Interviewer: The target is a Mycobacteriales (S)-ureidoglycine aminohydrolase cupin domain-containing protein: MTTSTSTSTAVISDARAIELEDWGPLPEATAEPMATAGKKLWTGDGVLEVGLWKCAPGPSRWVFETNESITVLEGRMTVSEEGGQTYDINAGDSAVFAKGWTGTWDIHETILKVYTVF

The starting design is a 74-residue minibinder: MSEIERLLELLEQDLSPAEKRNVFARLAEVAVEEGRSREEVVYYAEEGYRSAPGPVAMQRPLRIIREFDEAAAQ

Co-folded model of the target and the binder:
């Protein structure tokens, strides 16, 4: 059975102060290990989830099986779509990675982001 | 004892979310290798992404479903 859908409003206040859980090294890392941490803040049916994610610098390669919207709170990275454009994403920026997005993330300074998986 | 039986036995323990996700993802992979039904493969994969400790950890279980369905469509 699927988990119950939340019926309450979830507000992320003072995100930088939220204590994060160790989520282990990033499997998508392509060079040195990249530590991750995070916290699930809201979960719905299926893949629906909102939370915080923190990841150390380094390169990683992605094939997205979900849609993911992010807003970067700290850090900066460069993302390069396979066969497409490269984008710099800094604190204050938002981006959407549609299901099927294939490419690389190059984290230059530890990322803290709010994510929504849908 | 088969690999599936061994993995199911691990789920009886008090596993962390990351460990649970790993066991379920492996169950789904072995189910594919052994030619098990789609219902069984998807059950394991769905339990995997529901157990995942964040969006990165969802990717492997979801990939297993996609690849299974693509192969079945051949």
């Amino acid at each position: 059975m699927t988990t119950s859908t939340s019926t309450s409003t979830a507000v992320i206040s003072d995100a930088r102060a939220i204590e994060l859980e160790d989520w282990g090294p990033l499997p998508e890392a392509t060079a040195e290990p990249m530590a991750t941490a995070g916290k699930k803040l809201w979960t719905g049916d299926g893949v629906l989830e909102v939370g915080l994610w923190k990841c150390a610098p380094g390169p990683s390669r992605w094939v997205f099986e979900t849609n993911e919207s992010i807003t970067v709170l700290e850090g900066r990275m460069t993302v390069s779509e396979e066969g497409g454009q490269t984008y710099d994403i800094n604190a204050g920026d938002s981006a959407v990675f549609a299901k099927g997005w294939t490419g690389t993330w190059d984290i230059h300074e530890t990322i803290l982001k709010v994510y929504t998986v849908f | 004892m088969s690999e599936i039986e061994r993995l199911l036995e691990l789920l009886e323990q008090d596993l962390s979310p990351a460990e649970k996700r790993n066991v379920f993802a492996r169950l789904a992979e072995v189910a594919v290798e052994e030619g098990r039904s789609r219902e069984e493969v998807v059950y394991y994969a769905e339990e995997g992404y529901r157990s995942a400790p964040g969006p990165v950890a969802m990717q492997r279980p979801l990939r297993i479903i996609r690849e299974f369905d693509e192969a079945a469509a051949q």

How does it sit?

Designer: All structures and outcomes here are computed predictions, untested by experiment. The binder mainly uses helix 4 and the preceding loop. Its Pro55 rests on target Tyr115 and Val117, its Val56 meets target Leu26, Pro27, Trp53 and Trp62, and its Gln59, Leu62, Arg63 and Arg66 gather around target Glu65.

Interviewer: In that binder loop, the Ala52 backbone hydrogen-bonds to target Lys40. Summarise the consequence of A52N.

Designer: Reduced predicted binding, with no reliable placement on the target. Asparagine could make the same backbone bond, so that contact doesn't explain the loss.

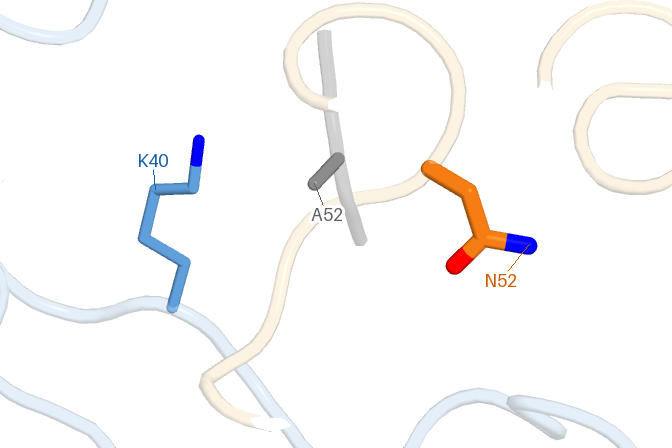
A52N beside target Lys40, with the old side chain gray, the new one orange and target residues blue. Throughout, dashed lines are the polar contacts of just the one model drawn; the description keeps to bonds found in a majority of the models.

Interviewer: Binder Arg50 in helix 3 grazes target Lys40, loop Gly54 grazes target Trp23, Lys40, Glu49 and Tyr115, and binder Arg66 salt-bridges target Glu65. Would you expect R50L, G54M and R66K together to help?

Designer: No, they should hinder engagement. The mutant's position is uncertain, and no one replacement can be blamed.

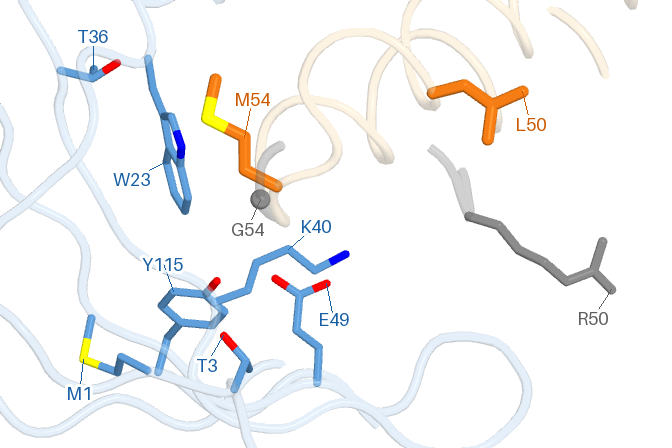
G54M and R50L, with target residues including Trp23, Lys40, Glu49 and Tyr115.

Interviewer: If I introduce P55S, where the binder meets target Tyr115 and Val117, what happens?

Designer: Predicted binding decreases, and no clear pose emerges. Small, polar serine probably covers those hydrophobic side chains less well than proline's ring.

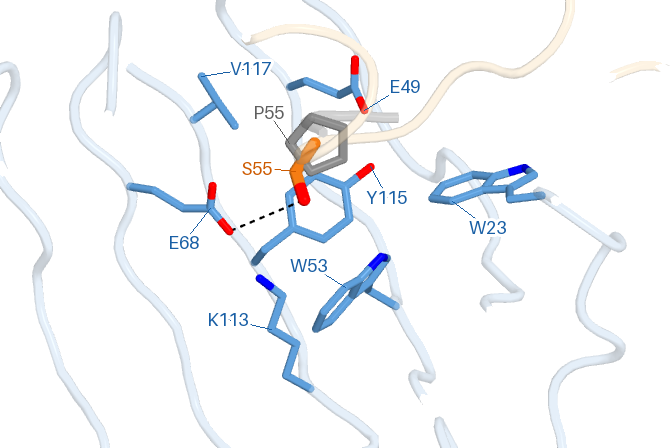
P55S among target residues including Trp53, Tyr115 and Val117.

Interviewer: Suppose a mutant changes that proline and the two grazing residues, with R50I, G54H and P55W. Would it beat the reference, our best design so far?

Designer: Probably not; they're predicted to be about even, so the starting design stays. Binder Trp55 packs against target Trp53, Trp62, Phe64, Glu68, Trp105, Lys113, Tyr115 and Val117, and its backbone bonds to target Glu49. Binder His54 meets target Trp23 and Lys40, while Ile50 has no steady partner. The bond to target Lys40 shifts from binder Ala52 to Pro53, and binder Tyr49 leaves target Gly46 and Val47. Gains and losses may cancel.

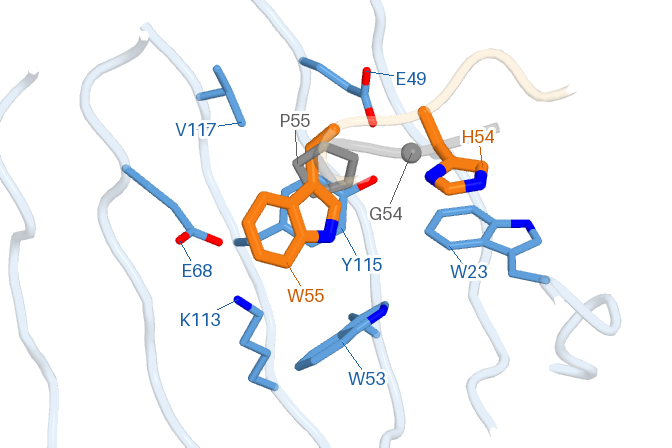
P55W and G54H, with target residues including Trp23, Glu49, Trp53 and Tyr115.

Interviewer: Binder Leu62 lies against target Val47 and Glu65. Does L62M favour binding when combined with A52N and R66Y, at the contacts with target Lys40 and Glu65?

Designer: The combination disfavours it in the prediction, leaving no dependable contacts. A52N is unfavourable alone, but the others' share is unclear.

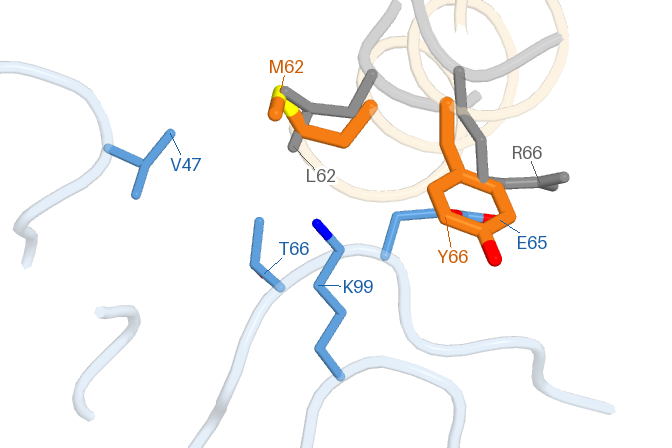
L62M and R66Y near target Val47, Glu65, Thr66 and Lys99.

Interviewer: Binder Pro53, in the loop, rests on target Trp23. Does P53M gain or lose affinity?

Designer: It loses predicted affinity and has no settled position. Proline may hold the loop in a shape that flexible methionine cannot.

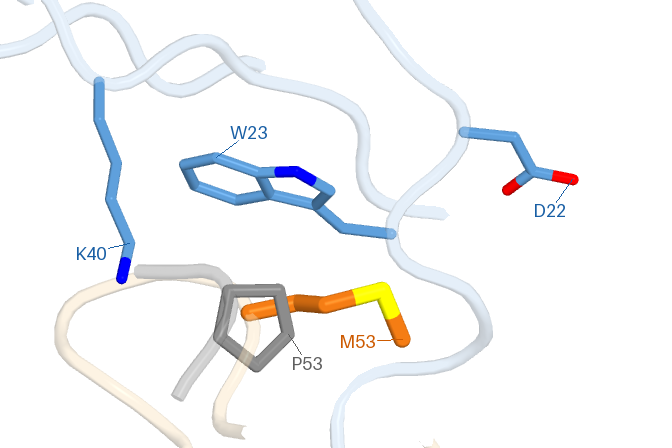
P53M beside target Asp22, Trp23 and Lys40.

Interviewer: Summarise the effect of R66Y alone, at the salt bridge to target Glu65.

Designer: Reduced modelled binding, without a trustworthy pose. The likely cost is the positive charge, which tyrosine cannot offer the glutamate.

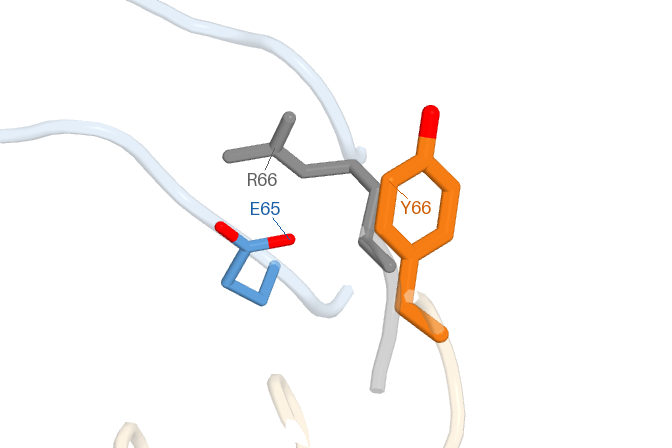
R66Y beside target Glu65.

Interviewer: Would you expect L62Y to help, where leucine touches target Val47 and Glu65?

Designer: No, it should hinder engagement. The docking becomes uncertain; perhaps an aromatic ring fits this spot less well than leucine.

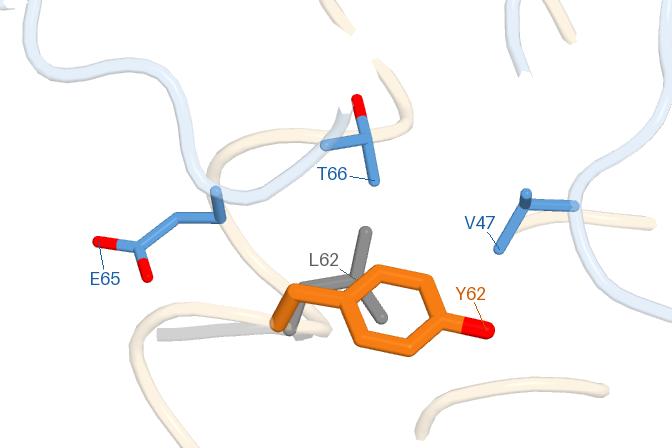
L62Y near target Val47, Glu65 and Thr66.

Interviewer: Binder Pro61, in helix 4, has no lasting target contact. What happens with P61L?

Designer: Predicted binding increases greatly, and this mutant becomes the reference. Leu61 has no steady target contact either, but binder Arg21 now hydrogen-bonds to the target's Trp23 backbone. Binder Tyr49 trades target Gly46 and Val47 for packing and a hydrogen bond with target Glu49, while binder Ala52 loses its bond to target Lys40. Proline disrupts a helix's internal hydrogen bonds, so removing it may let helix 4 seat better.

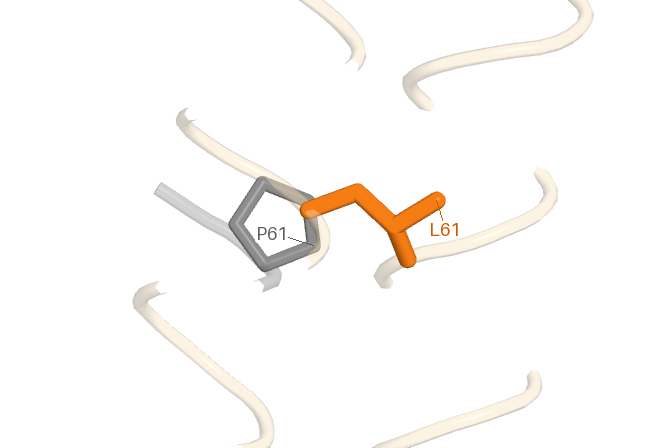
P61L, with no target residue close enough to draw.

Interviewer: Binder Ala18, in helix 2, brushes target Trp23 and Gly24. If A18D were built, would it beat the reference?

Designer: Probably not; it's predicted to fall far short, with no convincing pose. A carboxylate may be costly to strip of water so near the target.

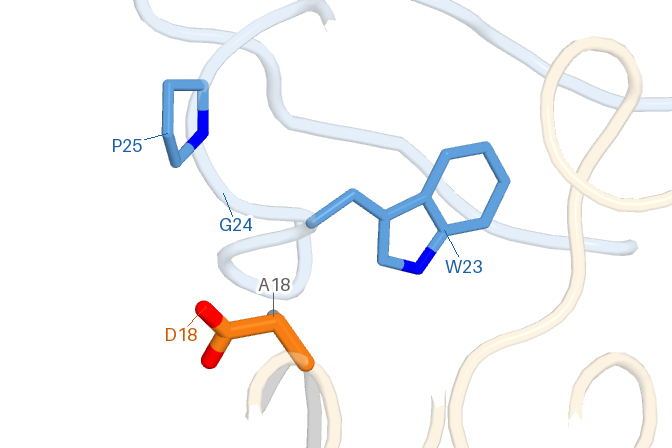
A18D near target Trp23, Gly24 and Pro25.

Interviewer: Binder Gly54 now lightly touches target Trp23, Glu49 and Tyr115. Does G54N favour binding or disfavour it?

Designer: It strongly disfavours predicted binding, and the placement is unresolved. Histidine is tolerated here alongside other replacements, so size alone is no sure explanation.

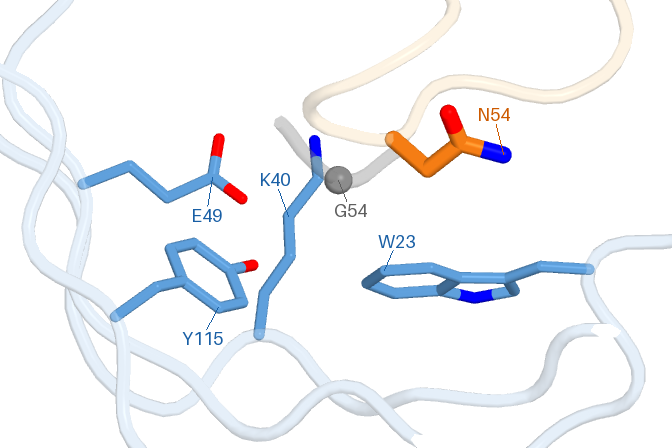
G54N among target Trp23, Lys40, Glu49 and Tyr115.

Interviewer: Binder Tyr49, in helix 3, leans on and hydrogen-bonds to target Glu49. Explain whether Y49N gains or loses affinity.

Designer: It loses much of its predicted affinity, along with a defined pose. Asparagine is probably too short to reproduce tyrosine's reach and packing.

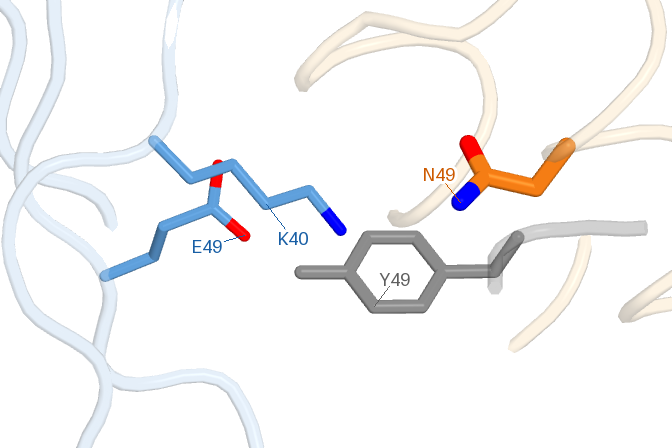
Y49N near target Lys40 and Glu49.

Interviewer: Binder Pro53 now lies against target Lys40. Summarise the consequence of P53F.

Designer: Sharply reduced predicted binding, with no reliable interface. Both methionine and phenylalanine fare worse, suggesting that proline's compactness or rigidity matters more than hydrophobic bulk.

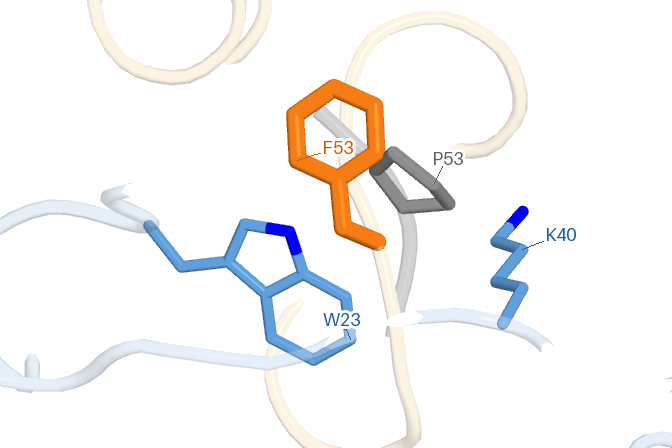
P53F beside target Trp23 and Lys40.

Interviewer: Binder Pro55 now contacts target Trp23, Trp53 and Tyr115. Would you expect P55L to help?

Designer: No, it should hinder engagement severely, and no firm placement emerges. Hydrophobicity seems insufficient; a ring, as in proline or tryptophan, may suit these aromatic neighbours better.

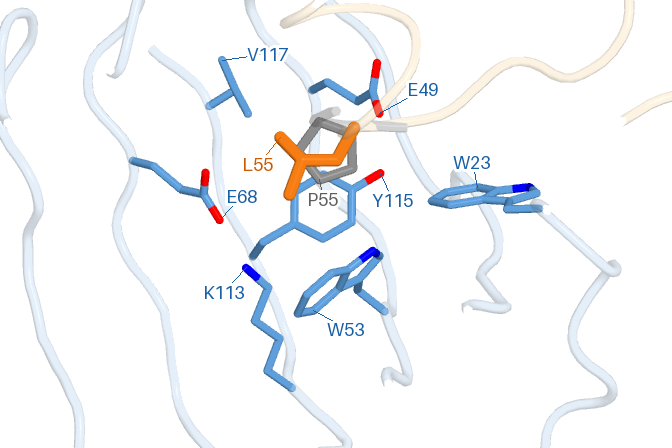
P55L among target residues including Trp23, Trp53 and Tyr115.

Interviewer: What if I combine P55L with E46F and R50W, at helix 3 positions lacking steady target contacts?

Designer: Predicted binding decreases steeply, and the pose is again doubtful. The added aromatics don't rescue P55L, which could account for the loss by itself.

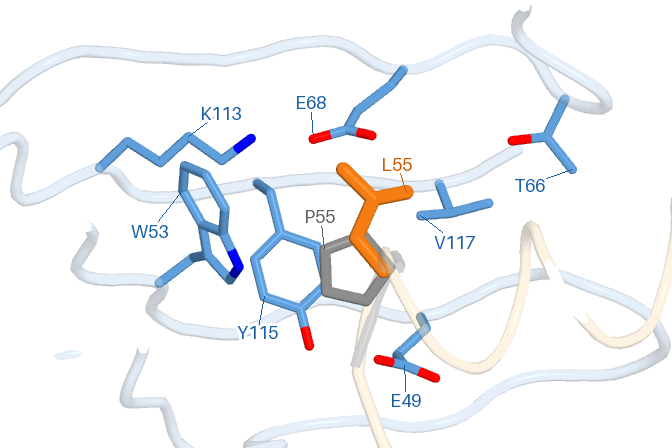
P55L in the mutant laid onto the earlier design's pose, with target residues including Trp53, Tyr115 and Val117.

Interviewer: Binder Arg21, in helix 2, bonds to the target's Trp23 backbone. Would R21T beat the reference?

Designer: Probably not; it's expected to fall far short and has no clear position. Threonine probably cannot span the distance to that backbone.

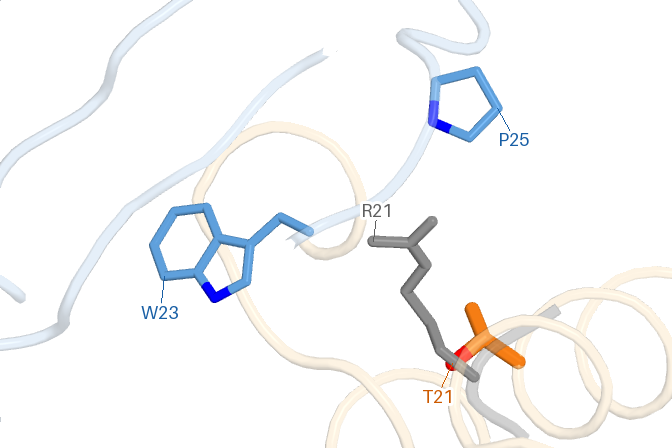
R21T near target Trp23 and Pro25.

Interviewer: Binder Val56 touches target Leu26, Pro27, Trp53 and Trp62, while binder Ala25 in helix 2 and Ala71 in helix 4 make no regular contact. Do A25Y, V56P and A71R together favour binding?

Designer: They strongly favour predicted binding, and all three join the reference. Binder Pro56 sits against target Leu26, Trp53 and Trp62, while binder Tyr25 and Arg71 have no steady target partners. Binder Pro55 exchanges target Trp53 for Glu68 and Val117, binder Met58 gains target Val117, and binder Tyr49 loses its packing against target Glu49. Proline may stiffen the start of helix 4, where it fits more easily than mid-helix, but its contribution isn't isolated.

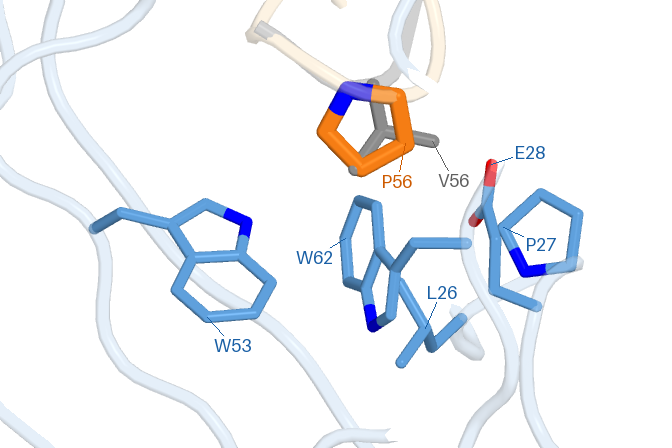
V56P among target Leu26, Pro27, Glu28, Trp53 and Trp62.

Interviewer: Binder Ala52 now skims target Trp23, and binder Leu62 touches target Val47. Binder Arg63 bonds to the target's Val63 backbone and packs and salt-bridges with its Glu65. Does a mutant with A52I, L62F and R63E gain or lose affinity?

Designer: It loses a great deal of predicted affinity, despite new contacts. Ile52 packs against target Trp23, and Phe62 against target Val47, Glu65 and Thr66. Binder Gly54 and Gln59 gain hydrogen bonds, but binder Arg21 loses its own. Glu63 still touches target Glu65, without arginine's salt bridge or backbone bond. Charge repulsion is a plausible cause, though the other replacements may contribute.

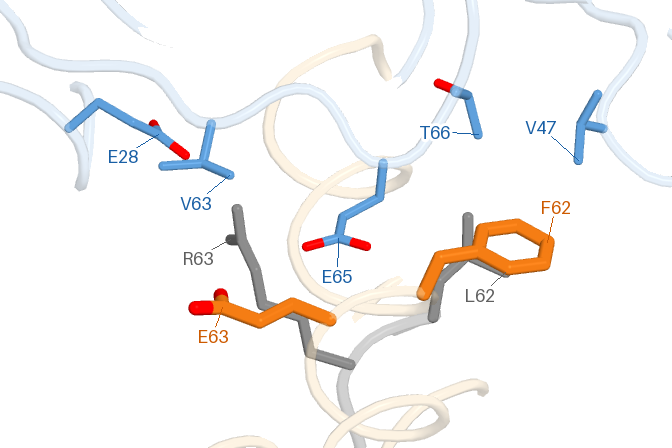
L62F and R63E near target Glu28, Val47, Val63, Glu65 and Thr66.

Interviewer: Binder Ala45, in helix 3, has no consistent target contact. What happens if I introduce A45L?

Designer: Predicted binding increases, and the replacement is kept. Leu45 makes no steady target contact, but binder Tyr49, a turn away, regains its packing against target Glu49. Leucine may support it by improving packing within the binder.

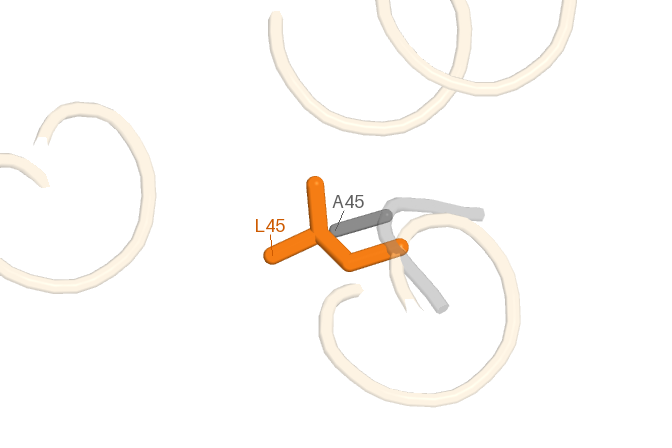
A45L, with no target residue close enough to draw.

Interviewer: Which design is best overall?

Designer: The one carrying A25Y, A45L, V56P, P61L and A71R. It has a confidently modelled interface and is predicted to bind far better than the start.

Its sequence is: MSEIERLLELLEQDLSPAEKRNVFYRLAEVAVEEGRSREEVVYYLEEGYRSAPGPPAMQRLLRIIREFDERAAQ

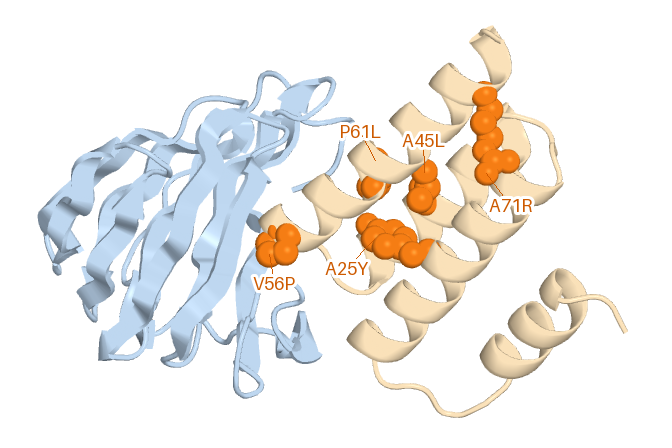
The final complex, with the target pale blue, the binder pale orange and side chains that differ from the start as orange spheres.

Interviewer: What does this target want from a binder?

Designer: The predictions favour compact rings on its hydrophobic surface: binder Pro53 against target Trp23 and Lys40, Pro55 against target Glu68, Tyr115 and Val117, and Pro56 against target Leu26, Pro27, Trp53 and Trp62. Nonpolar binder Met58 and Leu62 cover target Val47.

Around these, they favour long side chains with polar ends. Binder Arg21 reaches the target's Trp23 backbone, Tyr49 bonds to target Glu49, and Gln59 bonds to target Glu28 and the Glu65 backbone. Binder Arg63 and Arg66 pair their positive charges with target Glu65.

Within the binder, they favour leucine at 45 and 61, away from direct contact, and keeping Gly54. They argue against aspartate at 18, shortening residue 21 or 49, replacing Pro53, serine or leucine at 55, aromatics at 62, and giving up positive charge beside target Glu65.